User: My target is a ketosteroid isomerase homolog from Ekhidna: MRFFIILLLSFACATQPERTFSEQDKSSINQIRENYVSGWLARDSETILGLFSKDATIIPDGMSPINGLKAIEGYWFPNDSSSTTIHSYEVELLDLAGTETMAYSLEKGTLNFTYTKGDFTMTKSSTSHASTIYQKGNDGSWKIISRMWTQLK

My starting design is a 91-residue minibinder: GITLESVYKELVEAAIETAEKYKGLSAEEAYKKVKERLDEIVSDAYDEIFYDPESEMTGLEKRKLFLEILDKRSEILKKVREYLEKLEGLK

Structure prediction before any mutation:
Amino acid sequence: MRFFIILLLSFACATQPERTFSEQDKSSINQIRENYVSGWLARDSETILGLFSKDATIIPDGMSPINGLKAIEGYWFPNDSSSTTIHSYEVELLDLAGTETMAYSLEKGTLNFTYTKGDFTMTKSSTSHASTIYQKGNDGSWKIISRMWTQLK
Amino acid sequence: GITLESVYKELVEAAIETAEKYKGLSAEEAYKKVKERLDEIVSDAYDEIFYDPESEMTGLEKRKLFLEILDKRSEILKKVREYLEKLEGLK
């Protein structure tokens, strides 16, 4: 009797892990975070708004949601002769996690700014925590879909 | 809570008090003192409006209130300048 040795192809049992939040995905989101800060320091509305999806929502401290990029633009860059100059904007990343298609960040930001409207001016320093949700679009680009923050003082 | 009426009253009272305190200065110098004081009050009102965790105002209501306060500040400062310039002409 000849025994045939059957070669078993052992598939290393891979329940394929969920498609994960890659280093490239983290780098893309960190670039968004950097462009958000640099955009504000430069008062570059095109760069700031370009980080957001068309249907994005922001929720400023103590405010109702502001829905959609046009409403967000009107809120941040009103055509009313007011302006804001950011003197410093320091951000600490507290958490960054996600999947291949969705991510969130938690940040602590300290901001020094001057608001001007007409001959009125004021300079404020504020600290906030921001929670941001990101989504990867069909083109592989990441966008902010929701950003909410609370003010410490 | 903070209201347009409460801030307006504070701005008027501060304008009168500050103009009297600095009546010995030129109209230009006294005006700068009044403006500085009123701008401090408006800056503090911003914090009371926007950084009140117990506020029931919507964000649009908060923005409207702050802009109305700025309008009232401008109204008061115009009257203060007119008053101080008239007073200087009597000196």
């Amino acid at each position: 009797m000849r025994f045939f040795i059957i070669l078993l192809l052992s598939f290393a049992c891979a329940t394929q892990p969920e498609r994960t939040f890659s280093e490239q995905d983290k780098s893309s989101i960190n670039q968004i975070r950097e462009n958000y800060v640099s955009g504000w320091l430069a008062r570059d509305s095109e760069t700031i708004l370009g980080l957001f999806s068309k249907d994005a929502t922001i929720i400023p401290d103590g405010m109702s949601p502001i829905n959609g990029l046009k409403a967000i633009e009107g809120y941040w860059f009103p055509n009313d002769s007011s302006s804001t100059t950011i003197h410093s904007y320091e951000v600490e990343l507290l958490d960054l996690a996600g999947t291949e298609t969705m991510a969130y960040s938690l940040e602590k930001g300290t901001l020094n700014f001057t608001y001007t409207k007409g001959d009125f001016t004021m300079t404020k320093s504020s600290t906030s925590h921001a929670s941001t949700i990101y989504q990867k679009g069909n083109d592989g680009s990441w966008k902010i879909i929701s950003r909410m923050w609370t003010q410490l003082k | 809570g903070i209201t347009l009426e409460s801030v307006y009253k504070e701005l008027v009272e501060a304008a009168i008090e500050t103009a009297e305190k600095y009546k010995g200065l030129s109209a230009e110098e006294a005006y700068k003192k009044v403006k500085e004081r009123l701008d401090e009050i408006v800056s503090d009102a911003y914090d009371e409006i926007f950084y009140d965790p117990e506020s029931e105002m919507t964000g649009l209501e908060k923005r409207k209130l702050f802009l109305e306060i700025l309008d009232k500040r401008s109204e008061i400062l115009k009257k203060v300048r007119e008053y101080l310039e008239k007073l200087e002409g009597l000196k």

How does it sit on the target?

Model: It uses helices 2 and 3. Binder D39, V42, F66, L70 and R73 gather around target F120, while binder Y46 lies against target M122 and K124. Binder D47, R63 and R73 form salt bridges with target K124, D80 and D119, respectively. All structures and binding effects here are computed, not measured.

User: The first step is F50K. Is it predicted to bind better or worse than the start?

Model: Binder F50, on helix 2, only grazes target D61. The variant is predicted to bind better and becomes the current lead. K50 merely brushes target Q151, so the contacts do not explain the gain.

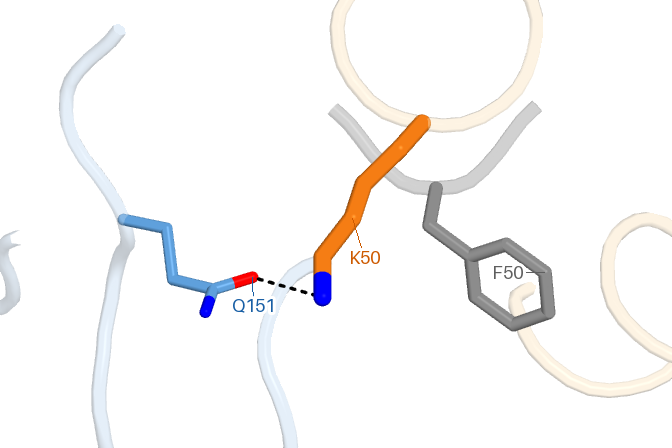
F50K beside target Q151, with the old side chain in gray, the new one in orange and the target in blue. These views use one predicted model apiece and draw its polar contacts as dashes; a bond that most other predictions lack is treated as absent in the text.

User: Does adding L60E tend to improve or spoil predicted binding?

Model: Binder L60, on helix 3, makes faint contact with target M63. The mutation improves predicted binding, making F50K/L60E the current lead. E60 rests against M63 and hydrogen bonds to the backbone of target S64. Glutamate probably suits this loop because its carbon stem can pack while its carboxylate accepts a hydrogen bond.

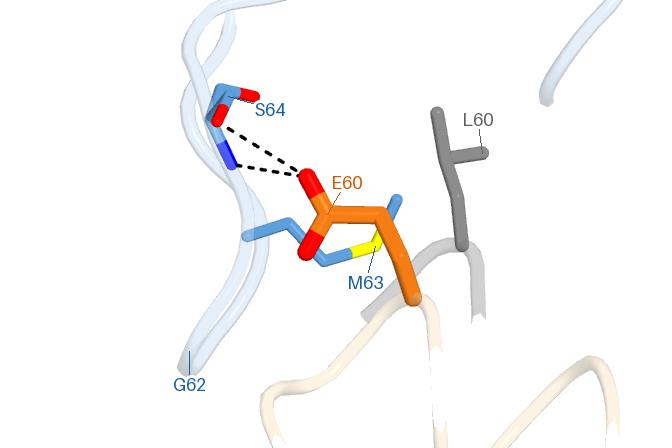
L60E with target G62, M63 and S64.

User: True or false: L70A is predicted to bind less tightly than the current lead.

Model: Binder L70, on helix 3, sits against target K117 and F120. True: predicted binding is far weaker, so L70 stays. The variant cannot be placed reliably on the target. Alanine is probably too short to maintain the nonpolar packing around F120.

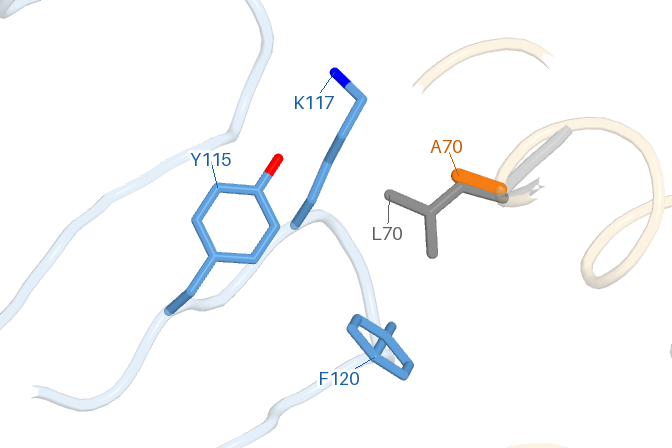
L70A laid onto the earlier design's pose, with target Y115, K117 and F120.

User: Evaluate R63A/L70Y against the current lead.

Model: On helix 3, binder R63 now leans on target Y75, and L70 on target K117 and F120. The pair is predicted to underperform badly and is dropped. No dependable binding arrangement emerges. Alanine may remove useful packing, or tyrosine may crowd the site, but this step cannot separate the two.

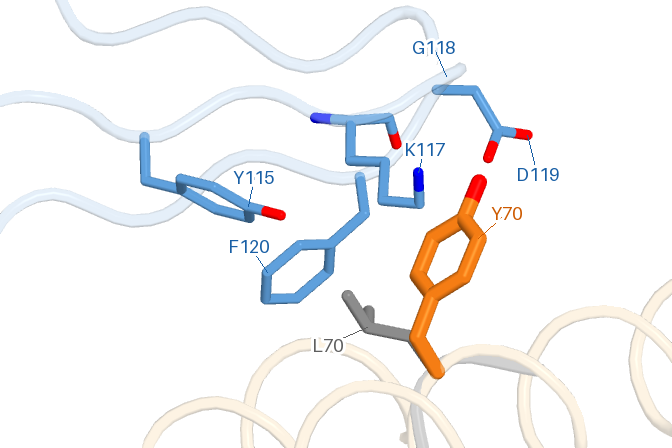
L70Y laid onto the earlier design's pose, with target Y115, K117, D119 and F120.

User: Is Y46F expected to bind less well?

Model: Binder Y46, on helix 2, lies across target M122 and K124. Yes, much weaker binding is predicted, and Y46 stays. The variant's position on the target is uncertain. Phenylalanine lacks only the hydroxyl, which has no identified hydrogen bond to the target, so the contacts leave this loss unexplained.

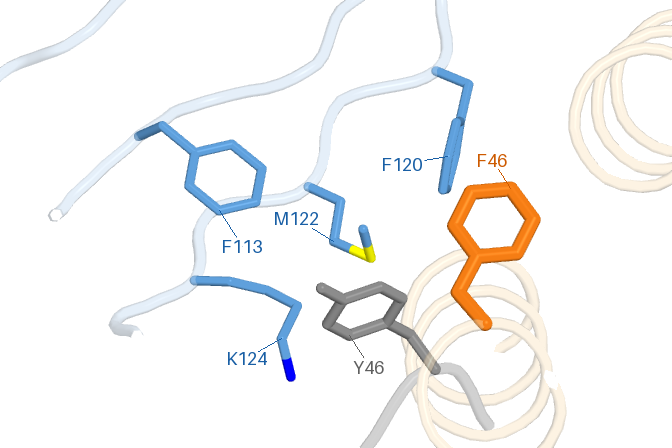
Y46F with target F113, F120, M122 and K124.

User: I'm deciding whether to order D47W. Is it better or worse?

Model: Binder D47, on helix 2, packs against target K124 and forms a salt bridge with it. Worse: predicted binding drops sharply, so D47 is kept. W47 touches target K124 and S126, and binder Y51 gains packing against target Q151. That added contact apparently cannot make up for the lost charge pair.

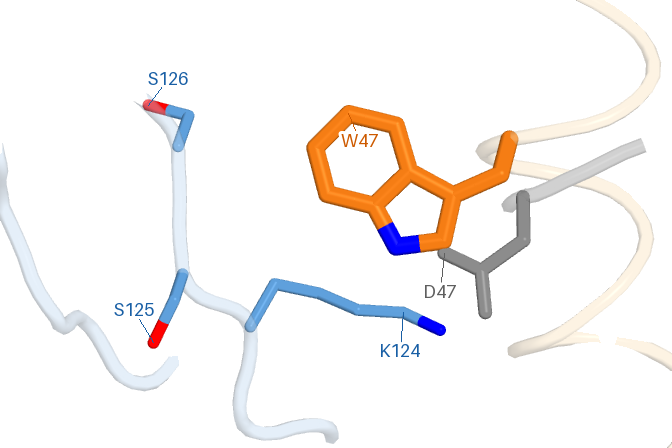
D47W with target K124, S125 and S126.

User: Does S26P tend to help or hurt?

Model: Binder S26 lies in a loop with no lasting target contact. The mutation seems to do neither in the predictions and is not carried forward. P26 also stays clear of the target. Proline can stiffen a loop, but no binding benefit is predicted here.

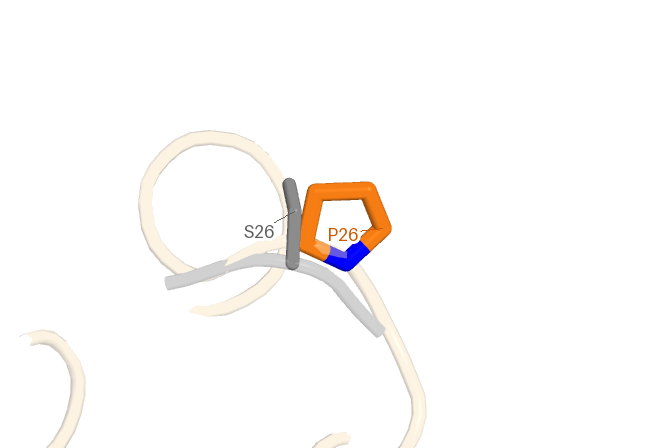
S26P, with no target residue close enough to draw.

User: True or false: Y8E/K50F is predicted to bind less tightly than the current lead.

Model: Binder Y8, on helix 1, has no regular target partner, while K50 in the current lead hydrogen bonds to target Q151. False: the pair is predicted to bind more tightly. With F50 restored, the current lead becomes Y8E/L60E.

E8 remains off the interface, and F50 makes a backbone hydrogen bond with Q151. Binder Y51 gains packing against Q151 and a hydrogen bond to the backbone of target S125. This end of helix 2 may sit better, but neither mutation can take the credit alone.

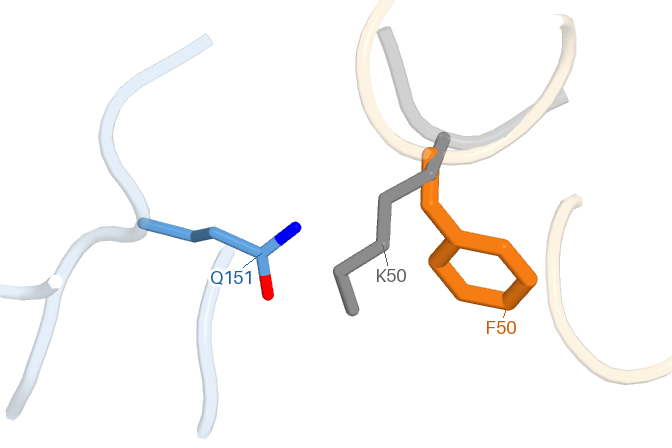
K50F with target Q151.

User: How does K32E compare with the current lead?

Model: Binder K32 is on helix 2 but makes no persistent target contact. The variant probably matches the lead in predicted binding, and K32 stays. E32 finds no partner either, which likely explains why reversing the charge matters so little.

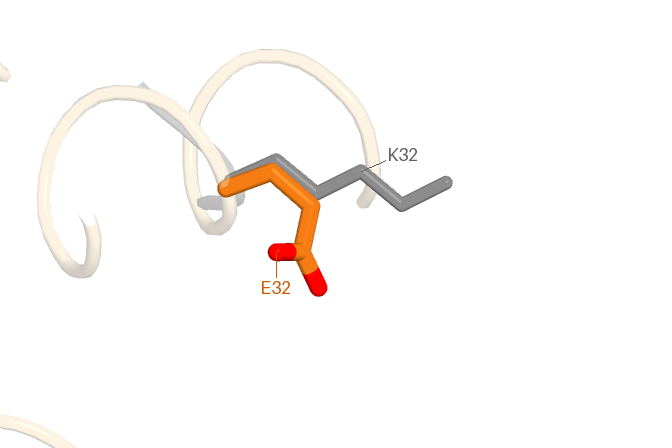
K32E, with no target residue near enough to show.

User: Would L70V be expected to bind less well?

Model: Binder L70 still rests on target K117 and F120. No, comparable binding is expected, and the lead is unchanged. V70 keeps both contacts. Binder R73 gains a hydrogen bond to the backbone of target D119, while binder L67 loses its packing against K117. Valine seems to supply enough nonpolar bulk where alanine does not.

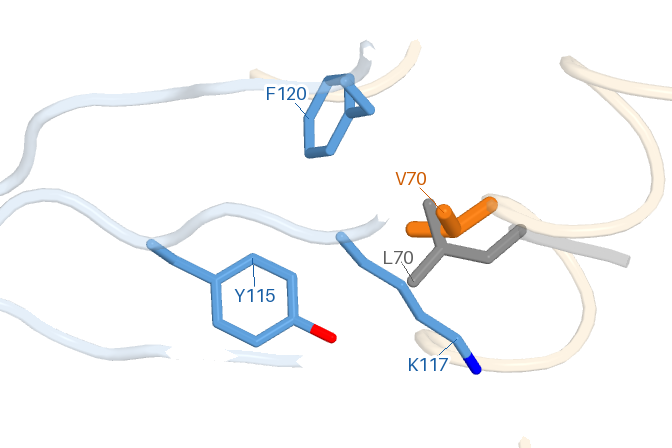
L70V with target Y115, K117 and F120.

User: I'm considering E60Q. Is it predicted to bind better or worse?

Model: Binder E60 packs against target M63 and hydrogen bonds to the backbone of target S64. Worse: computed binding falls steeply, so E60 stays. Q60 only skims M63 and lacks the hydrogen bond. Glutamine is nearly the same size, which suggests that the charged carboxylate, a stronger acceptor, is what holds this loop.

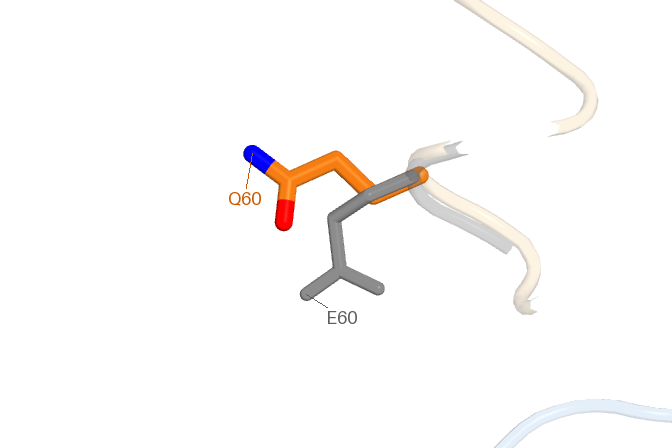
E60Q with the old binder laid onto the new pose and no target residue close enough to draw.

User: Does Y46F/E48R tend to improve or spoil modelled binding?

Model: On helix 2, binder Y46 contacts target M122 and K124, while E48 has no consistent target partner. The pair is predicted to do neither and is not adopted. F46 keeps both contacts, and R48 makes none that last. The hydroxyl therefore seems dispensable here, despite the earlier loss with Y46F. Either E48R or the lead's intervening Y8E/K50F could account for the difference.

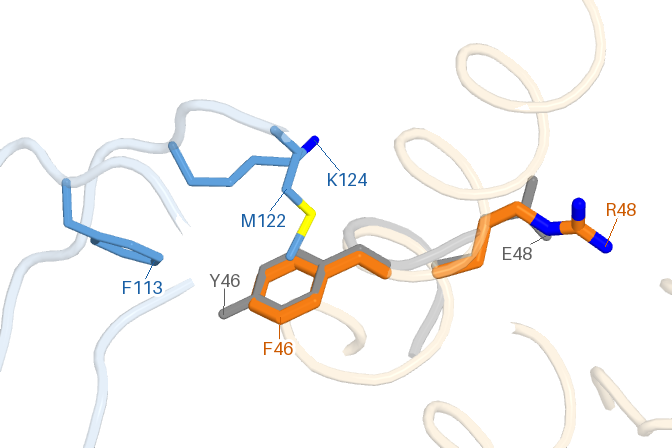
Y46F/E48R with target F113, M122 and K124.

User: True or false: E60I is predicted to bind less tightly than the current lead.

Model: Binder E60 engages both target M63 and the backbone of target S64. True: modelled binding is far weaker, and E60 is retained. I60 still packs against M63, but its side chain cannot hydrogen bond. Leucine, glutamine and isoleucine all lack the S64 bond and all trail glutamate, so packing alone appears insufficient.

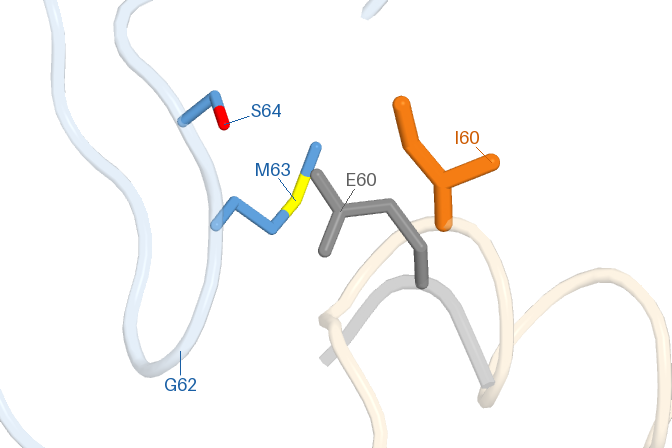
E60I with target G62, M63 and S64.

User: Evaluate F50Y/L67Y against the current lead.

Model: Binder F50 has a backbone hydrogen bond with target Q151, and binder L67, on helix 3, leans on target K117. The pair is predicted to match the lead, which stands. Y50 keeps the bond, Y67 lightly touches target D80 and Y115, and binder L70 also loses contact with K117. Packing against that lysine may therefore be of secondary importance.

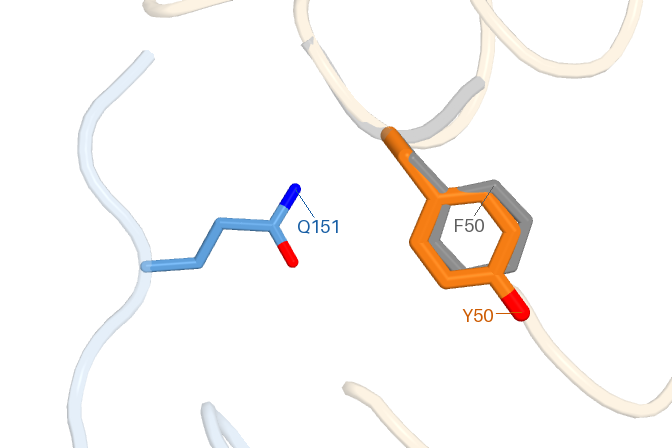
F50Y with target Q151.

User: Is weaker binding expected from F50Y/K91R?

Model: Binder F50 has its backbone bond with target Q151, while K91, at the binder's tail, sits off the interface. No, similar binding is expected, and neither mutation is kept. Y50 just grazes target Q151 and K153, and R91 finds no steady partner. The backbone bond disappears at no evident cost, so it may contribute little.

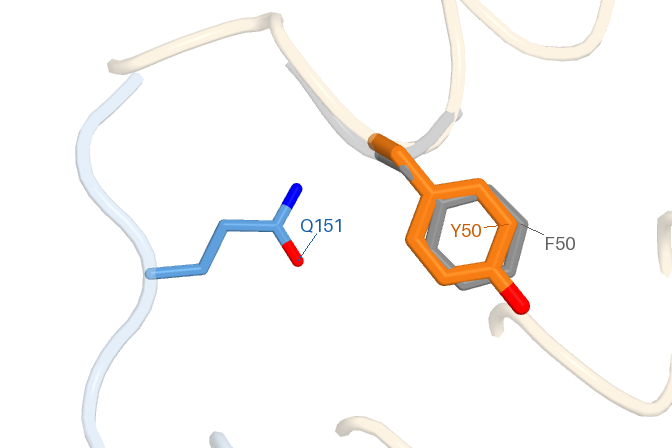
F50Y beside target Q151.

User: I'm deciding whether to order V42F. Is it predicted to bind better or worse?

Model: Binder V42, on helix 2, nestles against target F120. Worse: predicted binding drops greatly, so V42 stays. F42 still touches F120, but binder F66 no longer does. The larger ring probably disrupts the close fit of side chains around F120.

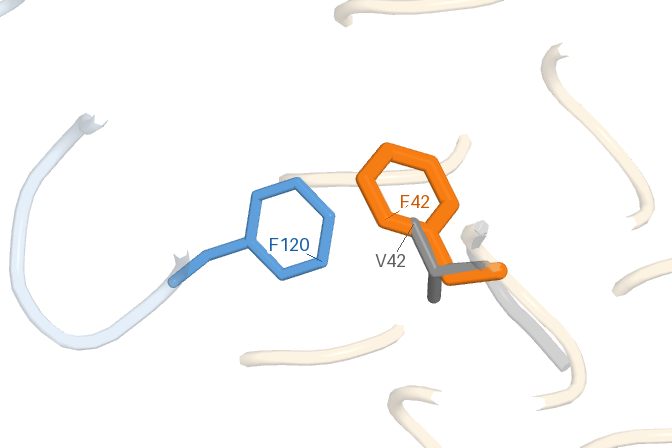
V42F with target F120.

User: Does S26P/F50Y tend to improve or spoil computed binding?

Model: Binder S26 has no stable target contact, and F50 makes the backbone bond with target Q151. The pair seems to do neither in the predictions, so the lead stands. P26 remains off the interface, and Y50 brushes target Q151 and K153. This agrees with the other steps containing either mutation and suggests that both are simply tolerated.

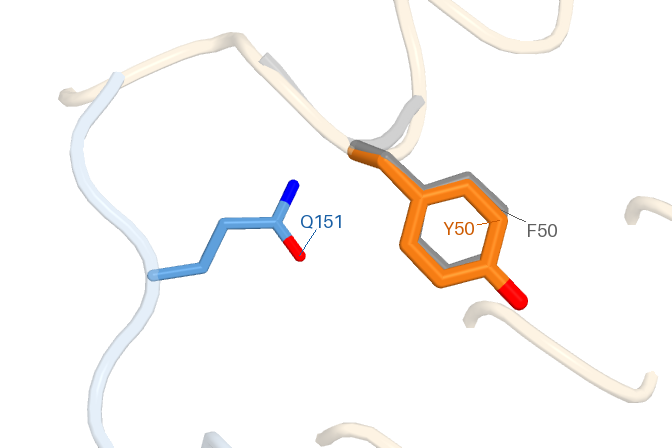
F50Y shown with target Q151.

User: Which design is best overall?

Model: It is Y8E/L60E: GITLESVEKELVEAAIETAEKYKGLSAEEAYKKVKERLDEIVSDAYDEIFYDPESEMTGEEKRKLFLEILDKRSEILKKVREYLEKLEGLK

It is predicted to bind far better than the start, with a confidently modelled interface. Near the E60 contacts, binder G59 shares a backbone hydrogen bond with target G62, and binder R63 packs against target M63 and Y75. Binder K62 sits close to target K153, a possible repulsion that no step tests.

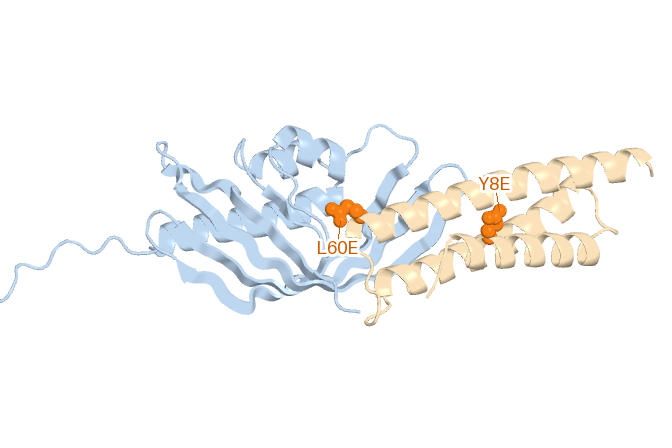
The whole final complex, with the target pale blue, the binder pale orange and the side chains that differ from the start as orange spheres.

User: What does this target want from a binder?

Model: The predictions favor a snug, largely nonpolar cluster around target F120, built on binder V42, F66 and L70. Position 42 prefers compact valine to phenylalanine, and position 70 takes leucine or valine but not alanine. They also favor two acidic anchors: binder D47 paired with target K124, and binder E60 reaching the backbone of target S64. Tryptophan at 47 and glutamine or isoleucine at 60 carry large predicted costs, as does R63A/L70Y.

Against target M122 and K124, tyrosine is the safer ring at binder position 46, since phenylalanine holds up in only one of two settings. Binder position 50 accepts phenylalanine or tyrosine, and E8 is supported only together with the return to F50. The mutations tried at binder positions 26, 32 and 91, away from the interface, offer no predicted gain.